Researcher: How does a binder grip a surface where a glycine-rich loop offers mostly backbone, and the neighbouring helices present aromatic rings and charged groups? That is the problem at this site on a thioredoxin fold domain-containing protein from Lacisediminimonas.

The target sequence is: MRSRTAWWHWAMLLFACAPAAFAGQTMLPHPSDLRQEAALVQRWGEPLVILFSMPDCSYCPEVRTNYLAPLVRSAAGKPGPVIREIDITSQQPMRGFRGEALTAAQFSRNYKIRVSPTVLMLDQDGTVLTEPLVGSGMGGFYGAYLDRALQSAQAGLQARRKAGVQ

The starting nanobody is: QVQLQESGGGVVGPGGSLRLACAFSGRTFSDYNMAWFRQTPGEERDFVAAIQAIGGITSYGDFVEGRFTITRDNAKNTVNLQMNFLKPEDTADYYCAASHPSSHSESDIYWGQGTQVTVSS

Predicted structure:
């Protein structure tokens, strides 16, 4: 009785914590309340970057592992882009930028997300700062597109903050 | 095995124009996304323009400011970059690049040898 229960729980943990091979397989943090992310955007002057994903997205692991997760690690408690992930099919509860109750799926529909992966870059009010990165048809050029989008979003956010303070 | 050969670089005065070409061989050209990058010594490569294999969707680096146009000719297996209103800041080595849509690693990008563009006053 004890060994069977322990084996199943331990097996699930081991499956979830497989060696180095799944260091980049873990989903990025889900935003449970976007007012918290908005506060970070305001404090750091850095955009909110959301990966919209789904379970059957063959390219989402690549975007997550090779492009977005390194940004999370390099920020490590320092000012930097606020990186989050939303499963567009999930009924997981969340709160929007005004505290409204939503699901991950409802939030995704409000931004008209129909393709995964999609990366949006938002300000503290949920306003889109630059052209979204839609799909994965860019191939090996994805990194160049992401870098350009991030620079554009950072510049746009800084311009809005200067104008807003004035 | 993809091979890329650039041509059309040279020296031009400010406000001038150049047309770069890149010849693609070794695989089916129409299956590949094509791009142009540029690099000055000691700097990382900058994205200039790309054109996707599917749908011909184009994208440009912000510094292009509408001055450059990327096109592809699947009949001739070429991608071109028309560069107008050239500035001294556009001086760089220009590289043609190819990437299959199913490959998402930068290490899988095929690179040409580069062609120099010099904009001098």
């Amino acid at each position: 009785m004890r060994s069977r229960t322990a084996w199943w729980h331990w097996a699930m943990l081991l499956f979830a914590c497989a060696p180095a091979a799944f260091a980049g397989q873990t989903m990025l943090p889900h935003p449970s309340d976007l007012r918290q992310e908005a506060a970070l955007v305001q404090r750091w002057g850095e955009p909110l970057v959301i990966l919209f994903s789904m379970p059957d997205c063959s390219y989402c692991p690549e975007v997550r592992t090779n492009y977005l997760a390194p940004l999370v690690r390099s920020a490590a408690g320092k000012p930097g882009p606020v990186i989050r992930e939303i499963d567009i099919t999930s009924q997981q509860p969340m709160r929007g930028f005004r505290g409204e109750a939503l699901t991950a799926a409802q939030f995704s529909r409000n931004y008209k997300i129909r393709v995964s992966p999609t990366v949006l870059m938002l300000d503290q009010d949920g306003t889109v700062l630059t052209e979204p990165l839609v799909g994965s048809g860019m191939g090996g050029f994805y990194g160049a597109y992401l870098d350009r989008a991030l620079q554009s979003a950072q510049a746009g956010l800084q311009a809005r903050r200067k104008a807003g303070v004035q | 095995q993809v091979q890329l050969q650039e041509s059309g670089g040279g020296v031009v005065g400010p406000g001038g124009s150049l047309r770069l070409a890149c010849a693609f061989s070794g695989r089916t050209f129409s299956d590949y996304n094509m791009a142009w990058f540029r690099q000055t010594p000691g700097e990382e490569r900058d994205f200039v323009a790309a054109i996707q294999a599917i749908g011909g969707i184009t994208s440009y680096g912000d510094f292009v400011e509408g001055r450059f146009t990327i096109t592809r000719d699947n009949a001739k297996n070429t991608v071109n970059l028309q560069m107008n209103f050239l500035k001294p800041e556009d001086t760089a080595d220009y590289y043609c690049a190819a990437s299959h849509p199913s490959s998402h690693s930068e290490s899988d990008i095929y690179w040409g040898q580069g062609t120099q563009v010099t904009v001098s006053s």

Modeller: The structures and binding changes described here are all computed, not measured. Numbering runs sequentially along each chain, without an antibody scheme, and every mutation is in the binder. Each mutant is made from and compared with the working design, the best so far.

Researcher: In CDR3, Ser99 hydrogen-bonds to the target's Gly140 backbone and rests against its Phe141, while Ser103 pairs backbone to backbone with Gly140. With serine 99 to valine and serine 103 to alanine, which way does binding move?

Modeller: Sharply downward, in the prediction. No reliable pose emerges. Valine removes a hydrogen-bonding hydroxyl and adds a branch, which may matter, but the two mutations cannot be separated.

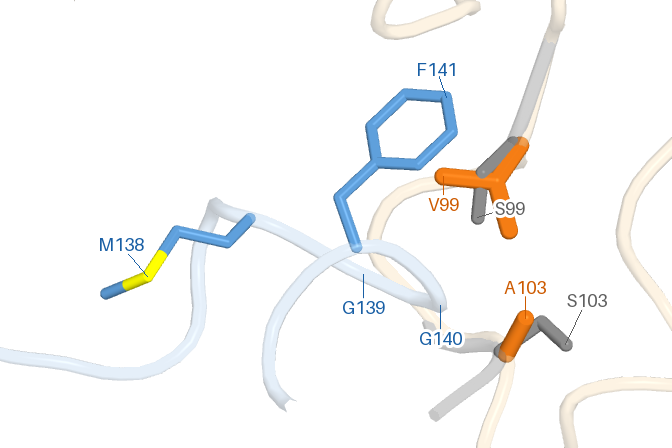
Serine 99 to valine and serine 103 to alanine, with old side chains gray, new ones orange and target Met138 to Phe141 blue. Dashes in these pictures mark polar contacts in a single prediction; some don't hold up in repeat predictions, and the text doesn't count them.

Researcher: Gln52 grazes target Gly137 and Met138, and Ile109 lies against target Gly140 and Phe141. Do glutamine 52 to threonine and isoleucine 109 to phenylalanine make a weaker binder?

Modeller: Yes, it is predicted to be much weaker, and its placement is uncertain. The new ring could crowd the target's Phe141, though Thr52 may contribute.

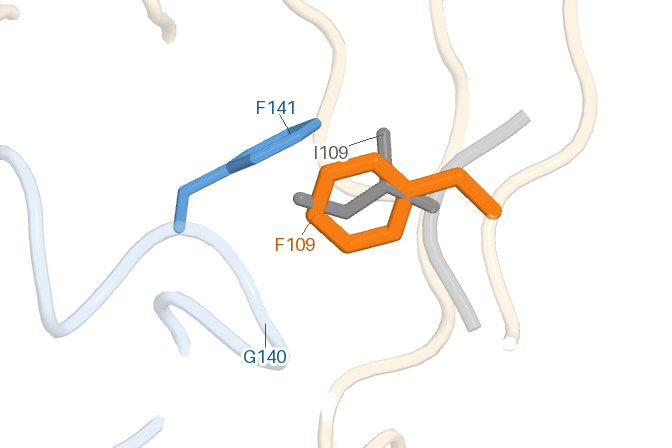
Isoleucine 109 to phenylalanine, beside target Gly140 and Phe141.

Researcher: Pro101 lightly touches target Tyr59, Ser136, Gly137 and Gly139. True or false: proline 101 to isoleucine strengthens binding.

Modeller: False; modelled binding weakens, with no dependable contacts to inspect. Proline restricts the backbone, so it may help hold CDR3 in shape.

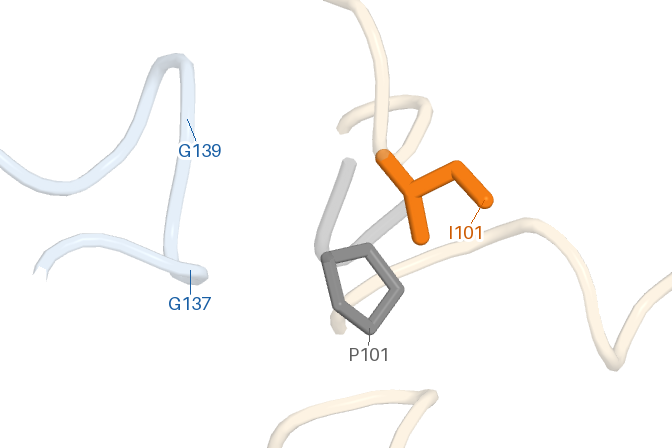
Proline 101 to isoleucine, near target Gly137 and Gly139.

Researcher: Ser59, in CDR2, touches target Tyr145 and hydrogen-bonds to target Arg148, while Ser103 has its backbone bond to target Gly140. Summarise the consequence of serine 59 to arginine with serine 103 to tyrosine.

Modeller: Reduced predicted binding, without a settled pose. Arginine would bring positive charge near the target's Arg148, so repulsion is plausible, although the bulky tyrosine could also interfere.

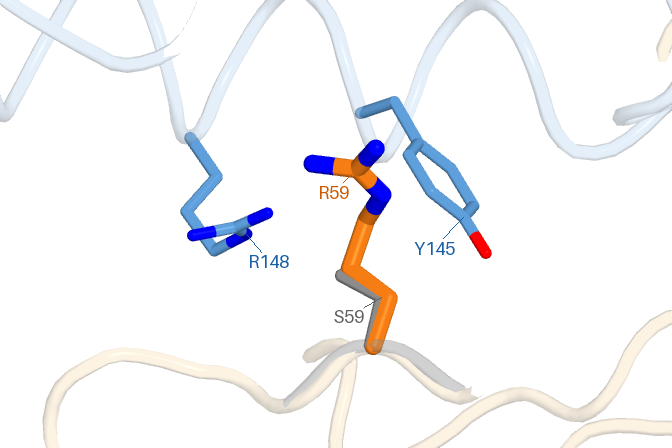
Serine 59 to arginine, overlaid on the earlier pose beside target Tyr145 and Arg148.

Researcher: Ala98 brushes target Phe141, and Pro101 skims the target's glycine-rich loop. Does alanine 98 to serine with proline 101 to leucine lose or gain affinity?

Modeller: It is predicted to lose a great deal, and cannot be placed reliably. Losing proline's rigidity may again matter, but Ser98 could share the blame.

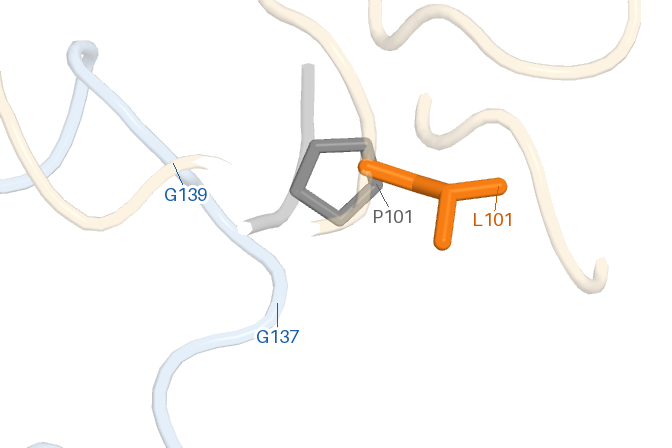
Proline 101 to leucine, overlaid on the earlier pose near target Gly137 and Gly139.

Researcher: Ser99 bonds to target Gly140, and His104 leans on target Tyr59 and Glu62. In which direction do serine 99 to alanine and histidine 104 to tyrosine take binding?

Modeller: Computed binding deteriorates steeply, leaving the contacts uncertain. Alanine cannot make serine's side-chain hydrogen bond, and tyrosine's longer ring may fit poorly; either could be responsible.

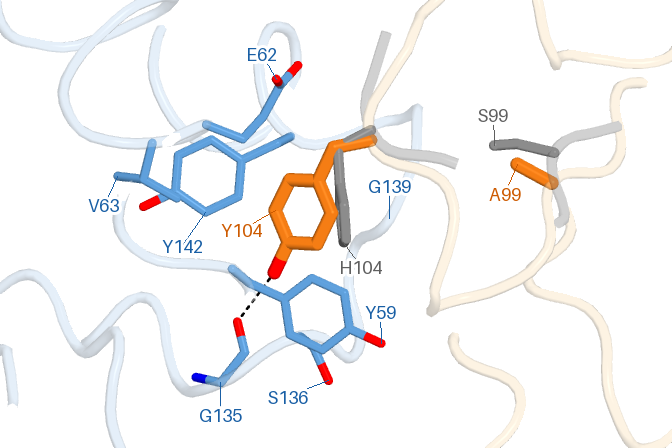
Histidine 104 to tyrosine and serine 99 to alanine, with target Tyr59, Glu62 and Gly139.

Researcher: Ser59 meets target Tyr145 and Arg148, and Ser99 meets target Gly140 and Phe141. True or false: serine 59 to arginine with serine 99 to threonine strengthens binding.

Modeller: False; it is expected to be far weaker, with no trustworthy pose. Charge repulsion is again possible. Threonine keeps a hydroxyl, but there may be no room for its extra methyl.

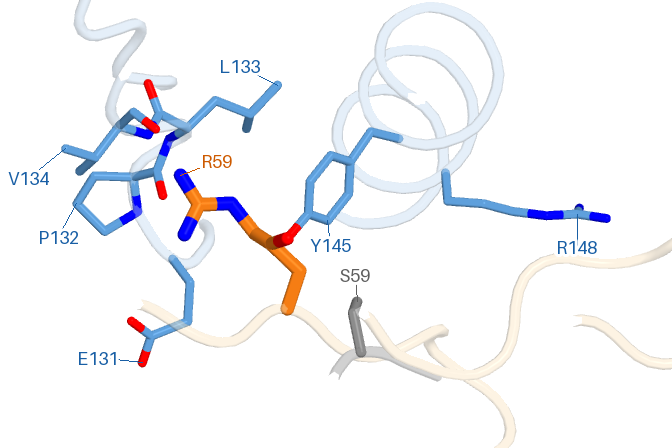
Serine 59 to arginine, with target Leu133, Tyr145 and Arg148.

Researcher: Ser103 bonds through its backbone to target Gly140, and Ile109 covers target Gly140 and Phe141. Do serine 103 to asparagine and isoleucine 109 to valine weaken binding?

Modeller: No, predicted binding is stronger, and both enter the working design. Asn103 keeps the backbone bond and Val109 touches the same residues, so the contacts do not explain the gain.

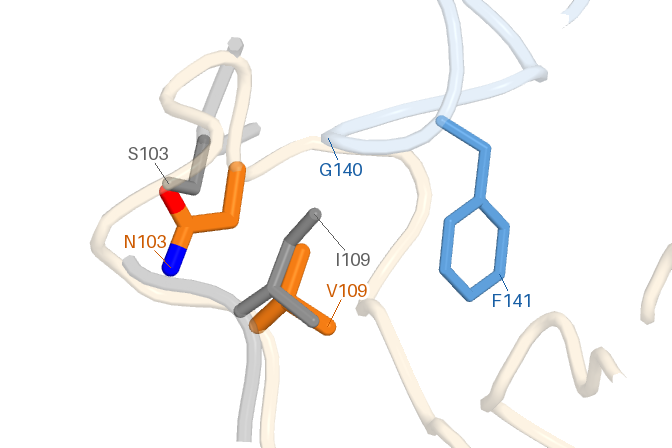
Isoleucine 109 to valine and serine 103 to asparagine, beside target Gly140 and Phe141.

Researcher: Ala50, in CDR2, sits against target Tyr145, and Pro101 now rests on target Gly137. Summarise the effect of alanine 50 to tyrosine with proline 101 to serine.

Modeller: Greatly reduced binding in the model, and no clear pose. Tyrosine may overfill a space suited to a methyl group, while serine may loosen CDR3.

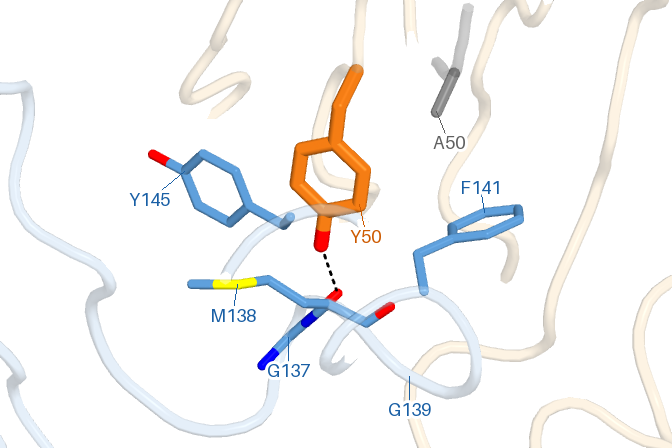
Alanine 50 to tyrosine, with target Met138, Phe141 and Tyr145.

Researcher: In CDR1, Asn33 hydrogen-bonds to the backbone of target Gly137 and Met138 and contacts target Phe141, which Met34 only grazes. Is affinity lost or gained with asparagine 33 to tyrosine and methionine 34 to phenylalanine?

Modeller: Predicted affinity falls heavily, and the arrangement is unresolved. Losing the amide that holds the target's loop is a plausible cause, though Phe34 might also disturb the nanobody's core.

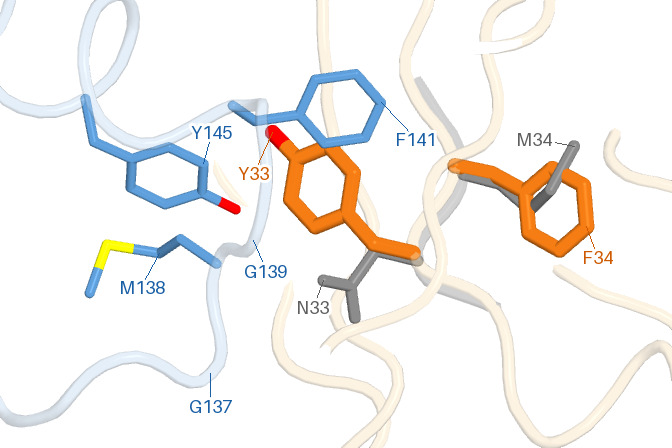
Asparagine 33 to tyrosine and methionine 34 to phenylalanine, overlaid on the earlier pose near target Gly137, Met138 and Phe141.

Researcher: Ala98 and Ser105 make glancing contact with target Phe141 and Gly140, respectively. Which way does binding go with alanine 98 to leucine and serine 105 to isoleucine?

Modeller: Far downward, as computed, with no convincing pose. Such faint original contacts do not explain it; perhaps the larger hydrophobic side chains reshape CDR3.

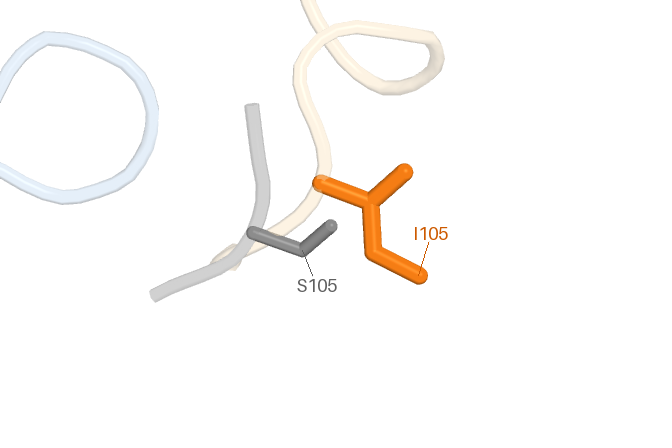
Serine 105 to isoleucine, with no target residue near enough to draw.

Researcher: Does serine 105 to asparagine alone, at that glancing contact with target Gly140, make a weaker binder?

Modeller: No, predicted binding is essentially unchanged, and the mutation is not kept. Asn105 still scarcely reaches the target. Binder His104 gains contact with target Gly139 while binder Pro101 loses target Gly137, shifts that may offset each other.

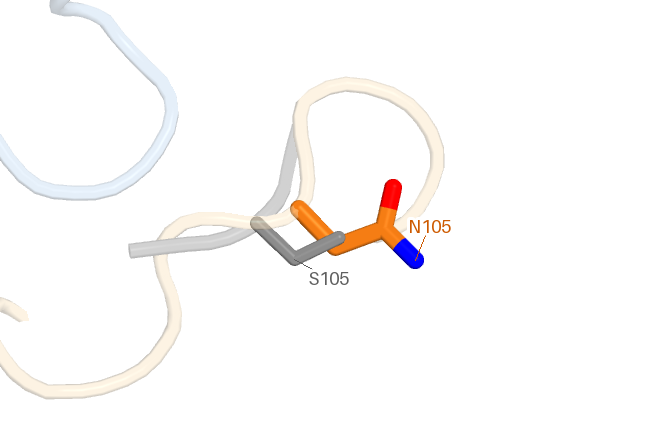
Serine 105 to asparagine, with no target residue near enough to draw.

Researcher: Ser59 lies against target Tyr145. True or false: serine 59 to tryptophan strengthens binding.

Modeller: False; modelled binding is far weaker, and no pose is dependable. An aromatic neighbour does not guarantee stacking, and the indole is probably too large here.

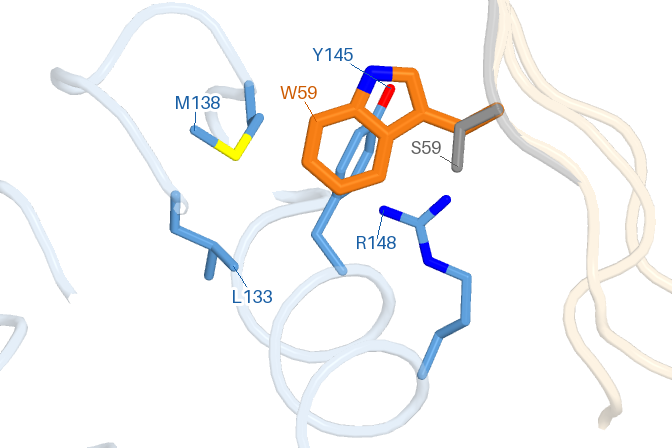
Serine 59 to tryptophan, overlaid on the earlier pose beside target Tyr145 and Arg148.

Researcher: Ala35 and Ser99 both adjoin target Phe141, with Ser99 also bonding to target Gly140. Summarise the consequence of alanine 35 to valine with serine 99 to histidine.

Modeller: Severely reduced predicted binding, with the contacts undetermined. Both replacements are larger, so either could narrow the space that receives the target's ring.

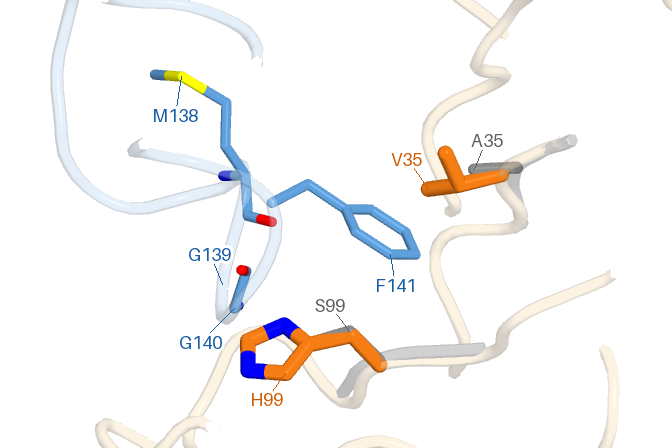
Serine 99 to histidine and alanine 35 to valine, overlaid on the earlier pose beside target Gly140 and Phe141.

Researcher: His104 currently rests on target Tyr59. Does histidine 104 to leucine lose or gain affinity?

Modeller: It gains predicted affinity and joins the working design. Leu104 nestles against target Tyr59, Glu62, Ser136, Gly139 and Tyr142, and its backbone hydrogen-bonds to target Tyr67. The binder's Ser105 backbone also gains a bond to target Glu62. A branched aliphatic side chain seems to fit between helix and loop better than a flat ring.

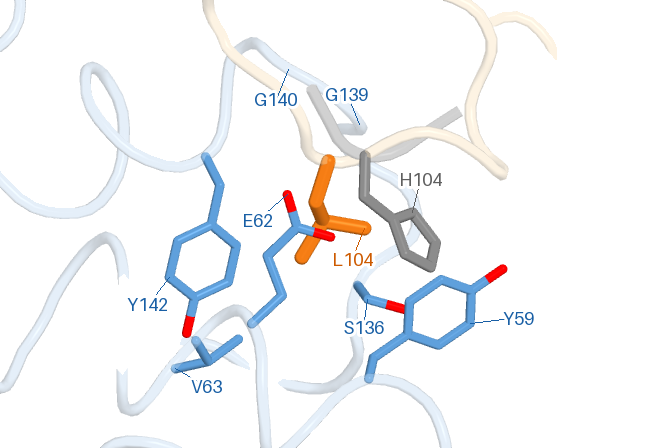
Histidine 104 to leucine, among target Tyr59, Glu62, Ser136, Gly139 and Tyr142.

Researcher: Ile57 has no lasting target contact, while Ser59 touches target Tyr145 and hydrogen-bonds to target Arg148. In which direction do isoleucine 57 to threonine and serine 59 to aspartate move binding?

Modeller: Upward, in the prediction, and both are carried forward. Thr57 likewise makes no lasting contact. Asp59 lies against both target residues, hydrogen-bonding to Tyr145 and forming a salt bridge with Arg148. A compact, complementary charge would explain the contrast with arginine and tryptophan, although Thr57's share is not isolated.

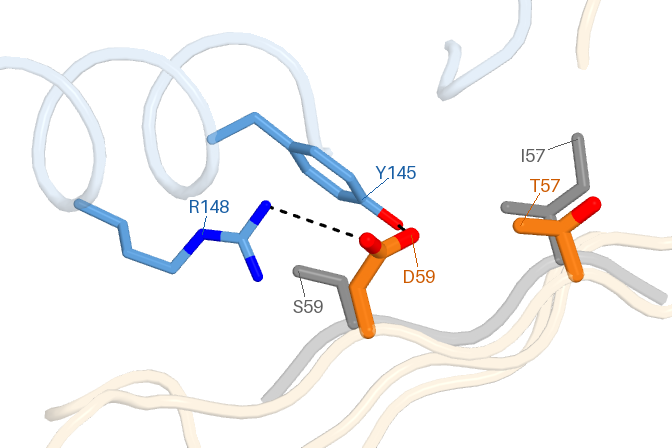
Serine 59 to aspartate and isoleucine 57 to threonine, with target Tyr145 and Arg148.

Researcher: Met34 brushes target Phe141, and Val109 sits against target Gly140 and Phe141. Do methionine 34 to arginine and valine 109 to isoleucine weaken binding?

Modeller: No, computed binding is about the same, and neither is kept. Both positions retain their contacts, and binder Glu106 gains one with target Tyr67. Residue 34 may be too peripheral for its charge to matter to the target.

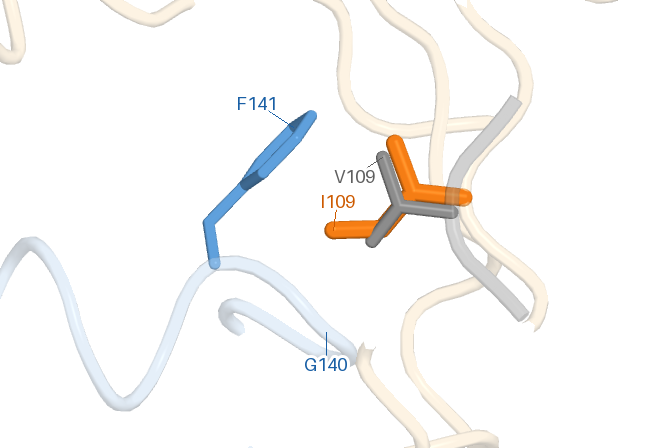
Valine 109 to isoleucine, beside target Gly140 and Phe141.

Researcher: True or false: valine 109 to isoleucine alone, at that same contact with target Gly140 and Phe141, strengthens binding.

Modeller: False; predicted binding is essentially unchanged, so valine stays. Ile109 keeps those contacts, binder Glu106 meets target Tyr67, and binder Ser105 loses its bond to target Glu62. Either side chain seems to serve, which hints that Asn103 drove the earlier paired gain, though the surrounding design has since changed.

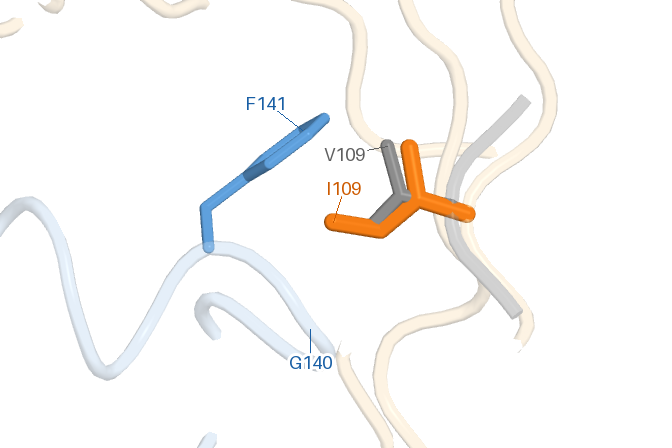
Valine 109 to isoleucine, with target Gly140 and Phe141.

Researcher: Which design comes out best overall?

Modeller: The one carrying Thr57, Asp59, Asn103, Leu104 and Val109. It is predicted to bind far better than the starting nanobody, with a confidently modelled interface.

Its sequence is: QVQLQESGGGVVGPGGSLRLACAFSGRTFSDYNMAWFRQTPGEERDFVAAIQAIGGTTDYGDFVEGRFTITRDNAKNTVNLQMNFLKPEDTADYYCAASHPSNLSESDVYWGQGTQVTVSS

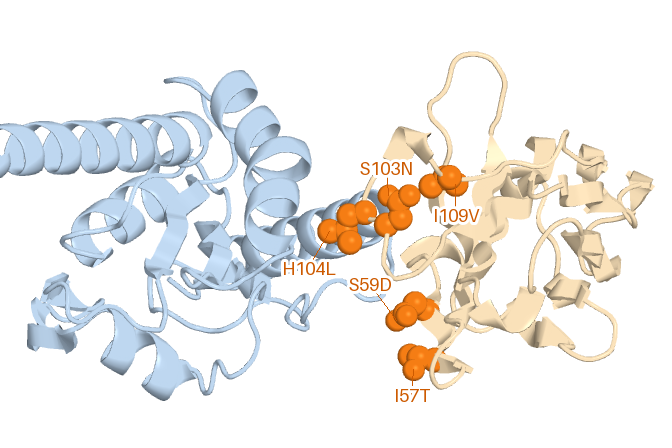
The whole final complex, with the target pale blue, the binder pale orange and side chains that differ from the start as orange spheres.

Researcher: What does this target want from a binder?

Modeller: The predictions favor room for the target's Phe141, lined by the binder's small Ala35, Ala97 and Ser99, with Phe37 and valine or isoleucine at 109 alongside. They favor hydrogen bonds to the target's loop backbone, supplied by binder Asn33, Ser99 and the backbone of Asn103. Around this centre, they favor leucine at 104 against target Tyr59 and Glu62, and aspartate at 59 facing target Tyr145 and Arg148.

They disfavor replacing the binder's Pro101 and putting a bulky or positive side chain at its position 59. Replacing Asn33 or Ser99, enlarging Ala35, Ala50 or Ala98, and placing phenylalanine at 109 also look best avoided, although those warnings, like the one about positive charge, rest on paired mutations.